# Mutating a minibinder against molybdopterin-guanine dinucleotide biosynthesis protein B

The starting design is a 63-residue minibinder that lays a strand along each of two strands of its target, molybdopterin-guanine dinucleotide biosynthesis protein B from Alphaproteobacteria.

Target: MRPTPPVIGFAAPSGTGKTTLMAQVIAQLRREGFRIGAIKHGHHPADPDTPGKDTHRFRQAGAKTVLFACPERWFLIQELDPGAEPDLDQQLTLFAHHDLVLVEGYKDDDHPKIAIYREGVTDPDTIKRLTNIIAIATDMPELAIGIEPPPPLLDLNDPQAVSKFICHFTGLIKKIG

Starting binder: MKIRKFEVLVELERKSGNVTEFFIDVEQPEDSSEELDELMERIFKLGSKSDGQMMVEITELKN

The binder's second strand pairs with target A38 to G42, and its third runs along target E72 to L80. Its helix rests against the target's Q90 to H97 stretch. All structures and binding effects here are computed by a model, not measured.

Each candidate mutates the parent sequence, the best design so far, and is compared with it. Mutated positions always belong to the binder.

## V19→M, E21→A, I58→V

Q: These strand residues pair with the backbones of target G42, K40 and W74, respectively, and V19 also touches target H44. Do their side chains matter?

A: Predicted binding is about the same, so the parent sequence stays. M19 loses the H44 contact, but all three backbone pairings survive, which probably explains the tolerance.

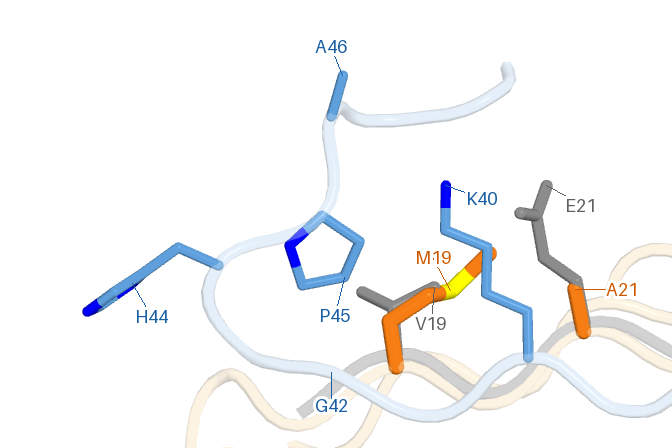
V19→M and E21→A near target K40, G42 and H44, with old side chains gray, new ones orange and target residues blue. Dashes in these pictures mark polar contacts in a single prediction; the description keeps to bonds found in a majority of the models.

## E21→R

Q: E21 bonds to target K40 through its backbone. What does reversing its charge do?

A: Predicted affinity hardly moves, and the mutation is dropped. R21 makes the same bond, which needs no particular side chain.

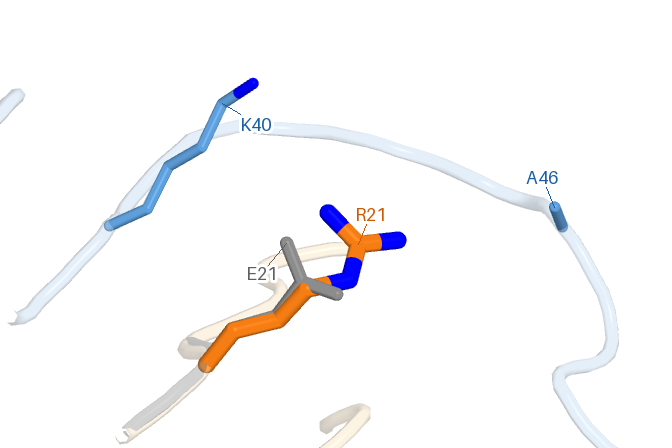
E21→R beside target K40 and A46.

## R42→L, E60→D

Q: In the binder's helix, R42 hydrogen-bonds to the backbone of target T93, while on strand 3, E60 pairs with target E72. How do shorter residues fare?

A: The candidate ties with the parent sequence and is set aside. D60 keeps the pairing and L42 only grazes target T93 and L94, so the arginine's bond seems dispensable.

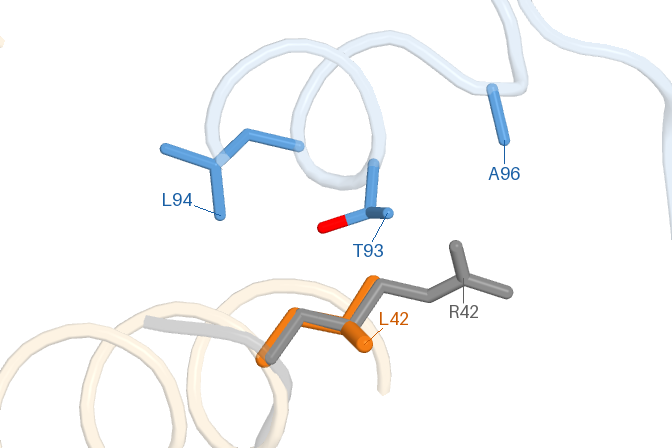
R42→L near target T93, L94 and A96.

## T59→S

Q: T59 brushes target E72 and R73. Does removing its methyl group register?

A: There is no clear predicted change, and T59 stays. Serine is just as marginal to the interface.

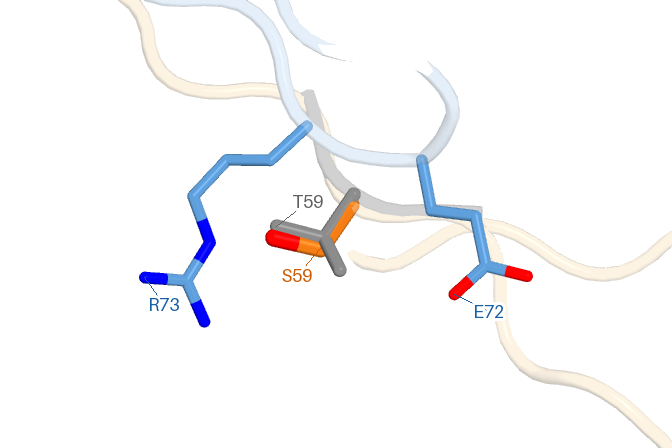
T59→S beside target E72 and R73.

## R14→N, G17→L, F22→R

Q: R14 forms a salt bridge with target E85, G17 skims target H43 and H44, and F22 nestles among target I39, Q91, L94 and F95. What if all three change?

A: Predicted binding is far weaker, and the candidate is discarded. The model cannot place it reliably. A charge in the largely hydrophobic pocket at 22 is a plausible cause, though no mutation is isolated.

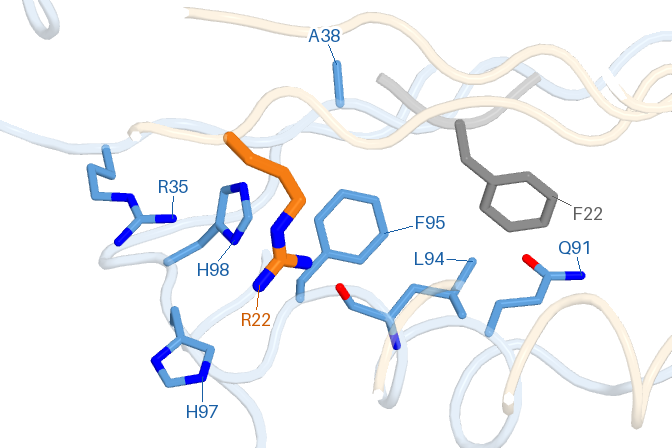
F22→R near target Q91, L94 and F95, with the variant laid onto the earlier design's pose.

## F22→Y, G47→V, M54→Q

Q: F22 fills that pocket, helix residue G47 lies just within reach of target L80, and M54 pairs with target Q78 and touches L80. What does this trio do?

A: It comes out level by the score and is not kept. Y22 adds a hydrogen bond to target Q91, Q54 adds one to Q78, and V47 meets L80. The cost of taking polar groups out of water may offset the new bonds.

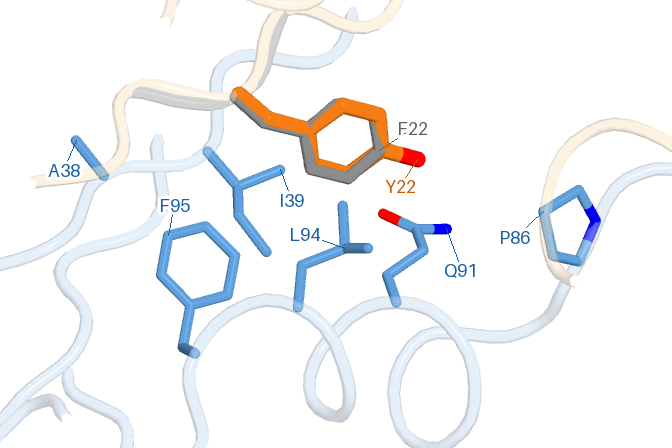
F22→Y among target I39, Q91, L94 and F95.

## E21→R, F22→M, Q53→R

Q: E21 pairs with target K40, F22 occupies the pocket, and Q53 on strand 3 bonds to target R59 and touches I77. How does this combination compare?

A: Predicted binding is stronger, making this the new parent sequence. M22 retains the pocket contacts. R53 forms a salt bridge with target D47 and reaches E79, despite the like charge of target R59 nearby. Since E21→R alone is neutral, the gain probably involves 22, 53 or both.

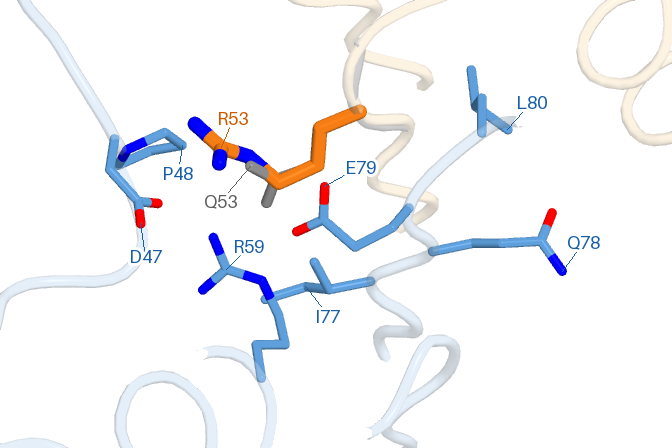
Q53→R near target D47, R59, I77 and E79.

## F23→I, E35→Y, D51→E

Q: F23 pairs with and rests on target A38, helix residue E35 forms a salt bridge with target R35, and loop residue D51 touches target P82 and G83. What follows from replacing them?

A: A large predicted loss rules the candidate out. E51 keeps the loop contacts, but I23 no longer packs against A38 and Y35 gives up the salt bridge. Binder D25 also loses its bond to target R35, although binder E27 gains a bridge there. Any of these losses could contribute.

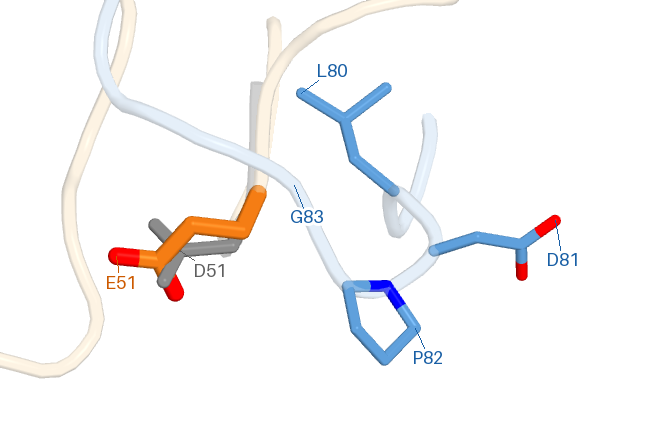
D51→E beside target P82 and G83.

## R21→Y, E35→T, M54→L

Q: R21 pairs with target K40, E35 contacts target R35 and H97, and M54 leans on target L80. What do these three mutations bring?

A: They are expected to reduce affinity and are dropped. Y21 adds packing against K40, and L54 keeps methionine's contacts. T35 loses the salt bridge, and binder E38 its bond to target H97. Suspicion falls on position 35 again, without proof.

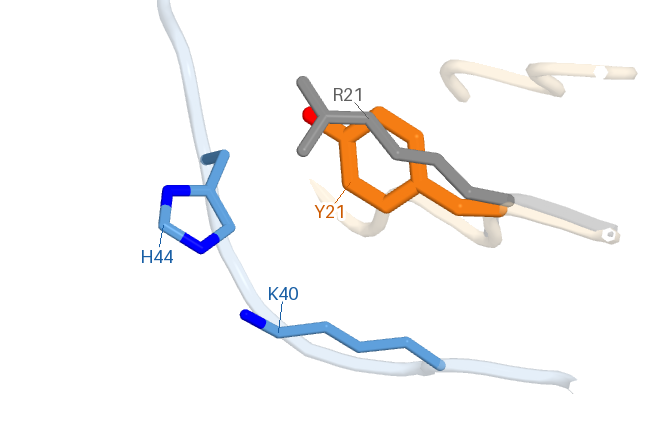
R21→Y beside target K40 and H44.

## E11→L, E13→R

Q: These glutamates on strand 1 make only glancing contact with the target loop around P48. What do leucine and arginine do there?

A: The result is a predicted gain, and both join the parent sequence. L11 packs against target P48, while R13 hydrogen-bonds to the backbone of target H44, P45 and A46. Arginine can donate bonds to backbone carbonyls, which glutamate cannot, though the two mutations' shares are unknown.

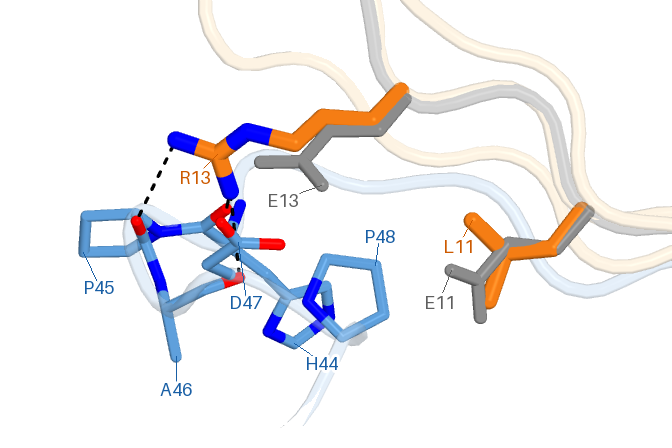
E13→R and E11→L along target H44, P45, A46 and P48.

## R14→P, L46→R

Q: R14 bridges to target E85, and L46 in the helix sits against target P86 and Q90. How does the binder take proline and arginine here?

A: The candidate is far inferior by the score and is discarded. No dependable bound arrangement emerges. Proline may disrupt the strand, or arginine may bury a charge where leucine fits.

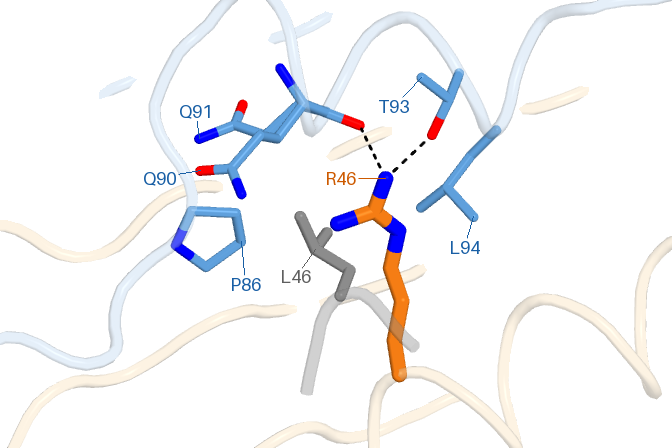
L46→R near target P86, Q90 and L94.

## M54→W

Q: M54 pairs with target Q78 and touches L80. What about a much larger side chain?

A: Predicted binding is weaker, so methionine remains. W54 keeps both contacts and adds packing and a hydrogen bond with Q78. The contacts do not explain the loss, though the rigid ring may be awkward to fit.

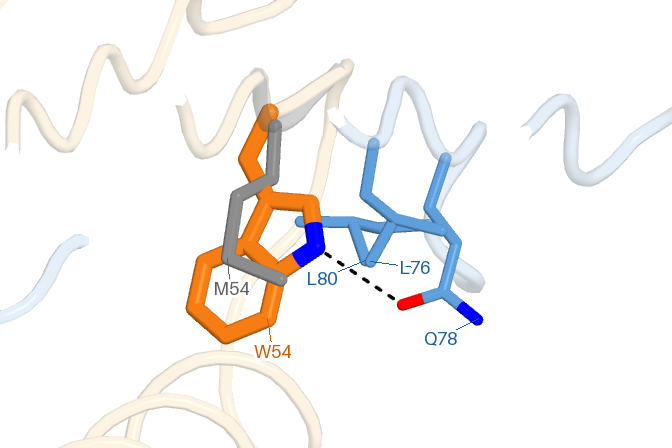
M54→W beside target L76, Q78 and L80.

## R14→S

Q: R14 lies against target E85 in a salt bridge. What happens with serine as the only change?

A: Serine is expected to enhance affinity and is carried forward. S14 hydrogen-bonds to E85, which binder S16 and N18 also engage. A short donor may suit this crowded spot better than a long, flexible one. The earlier failures involving position 14 therefore seem unlikely to stem simply from losing arginine.

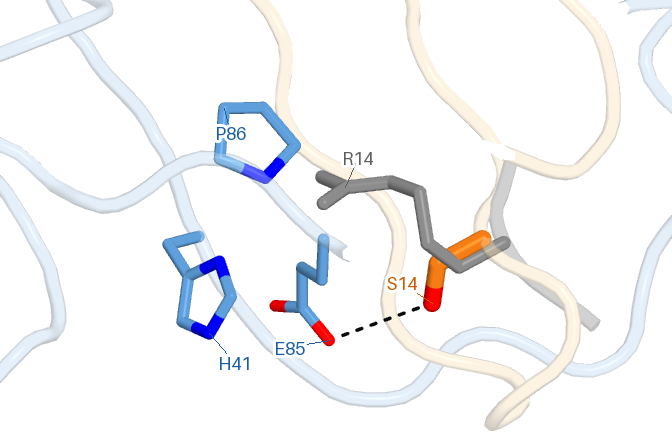
R14→S near target H41, E85 and P86.

## R21→E, E34→K

Q: R21 pairs with target K40, and helix residue E34 has no lasting target contact. Does flipping both charges matter?

A: Predicted binding is essentially unchanged, and the parent sequence stands. E21 keeps the pairing and K34 stays clear of the target. Binder G17 loses a backbone bond to target H44, at no evident cost.

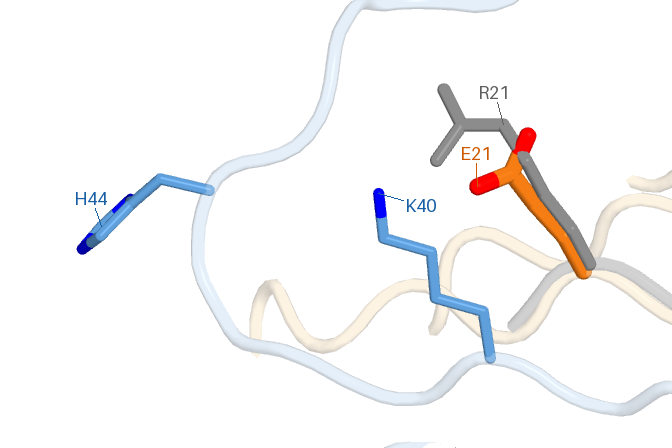
R21→E beside target K40 and H44.

## F23→V, E38→Y, M54→N

Q: F23 rests on target A38, E38 in the helix bonds to target H97, and M54 contacts target Q78 and L80. How does this set fare?

A: It brings a large predicted loss and is rejected. N54 keeps methionine's contacts, but V23 loses the packing on A38, and Y38 trades H97 for target R2. Binder S14 and S16 also lose their bonds to target E85. Both candidates lacking F23 fall sharply, which implicates its ring without isolating it.

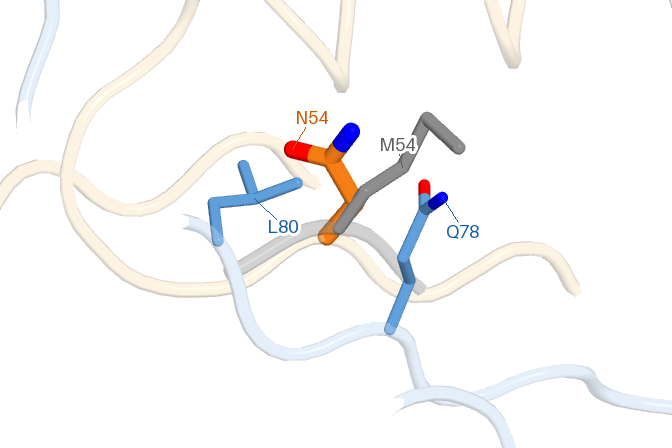
M54→N beside target Q78 and L80.

## N18→D, E57→M

Q: N18 touches target H41 and bonds to E85, while E57 on strand 3 forms a salt bridge with target R73. What if one gains a charge and the other loses one?

A: Predicted binding is weaker, and neither mutation is kept. D18 bonds to target H43 but puts a negative charge beside E85, which loses its bonds from binder S14 and S16. M57 packs against R73 without a salt bridge. Either electrostatic change could be responsible.

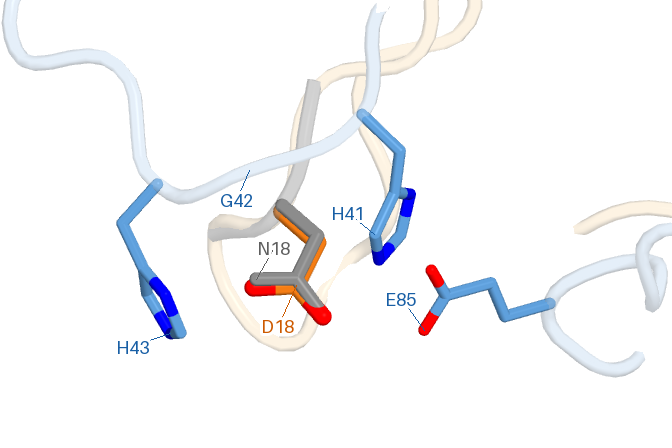
N18→D near target H41, H43 and E85.

## G52→I

Q: G52, in the loop before strand 3, makes a backbone bond with target L80. What does adding a side chain do?

A: The mutation is expected to reduce affinity sharply, so glycine stays. I52 contacts target L80, E85 and P86, but binder M54 loses L80 and binder D51 loses target A84. Isoleucine probably crowds a junction that relies on glycine's small size or flexibility.

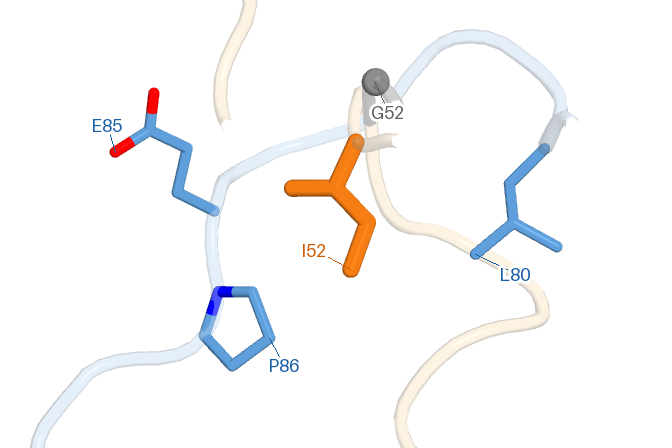
G52→I among target L80, E85 and P86.

## G47→F

Q: G47 in the helix only just reaches target L80. How does an aromatic ring fare here?

A: It is inferior by the score and is dropped. F47 packs against target P86, binder L12 loses that contact, and binder S16 and N18 lose their bonds to target E85. Valine is tolerated here in an earlier combination, so the ring's bulk is the likely problem.

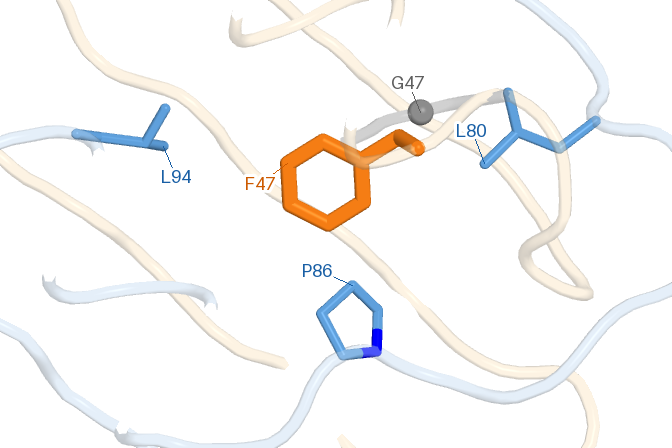
G47→F near target L80, P86 and L94.

## What this target wants from a binder

The best design carries E11→L, E13→R, R14→S, E21→R, F22→M and Q53→R. Its modelled interface is confident, and its predicted binding is far stronger than the starting design's.

Final binder: MKIRKFEVLVLLRSKSGNVTRMFIDVEQPEDSSEELDELMERIFKLGSKSDGRMMVEITELKN

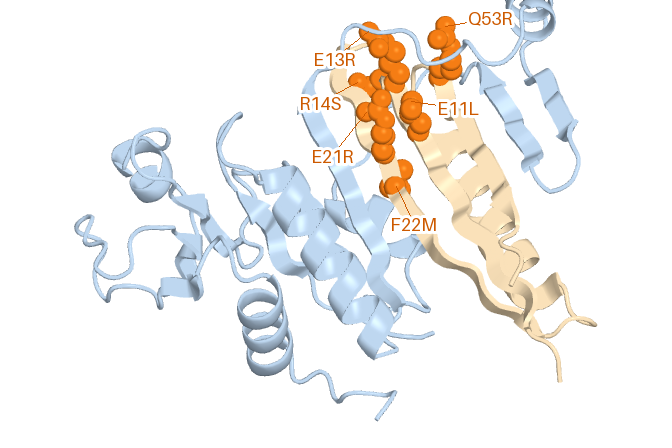
The final complex, with the target pale blue, the binder pale orange and side chains that differ from the start as orange spheres.

The predictions favor two paired strands around a hydrophobic center. Binder position 22 suits methionine or an aromatic ring, joining binder I24, L39 and L46 around target L94. Phenylalanine at 23 appears worth keeping against target A38, while positions 21 and 59 seem permissive.

Around the edges, the predictions favor short, neutral hydrogen-bond donors at binder 14, 16 and 18, facing target E85. Evidence from combined mutations also supports leucine at 11 and arginine at 13 on the target's H44 to P48 loop, arginine at 53 near target D47 and E79, and glutamates at 35 and 57 opposite target R35 and R73.

The clearest things to avoid are bulky additions at binder 47, 52 and 54, where new contacts come with predicted losses. Less certainly, the predictions disfavor charges at 22 and 46, proline at 14 and an acid next to target E85.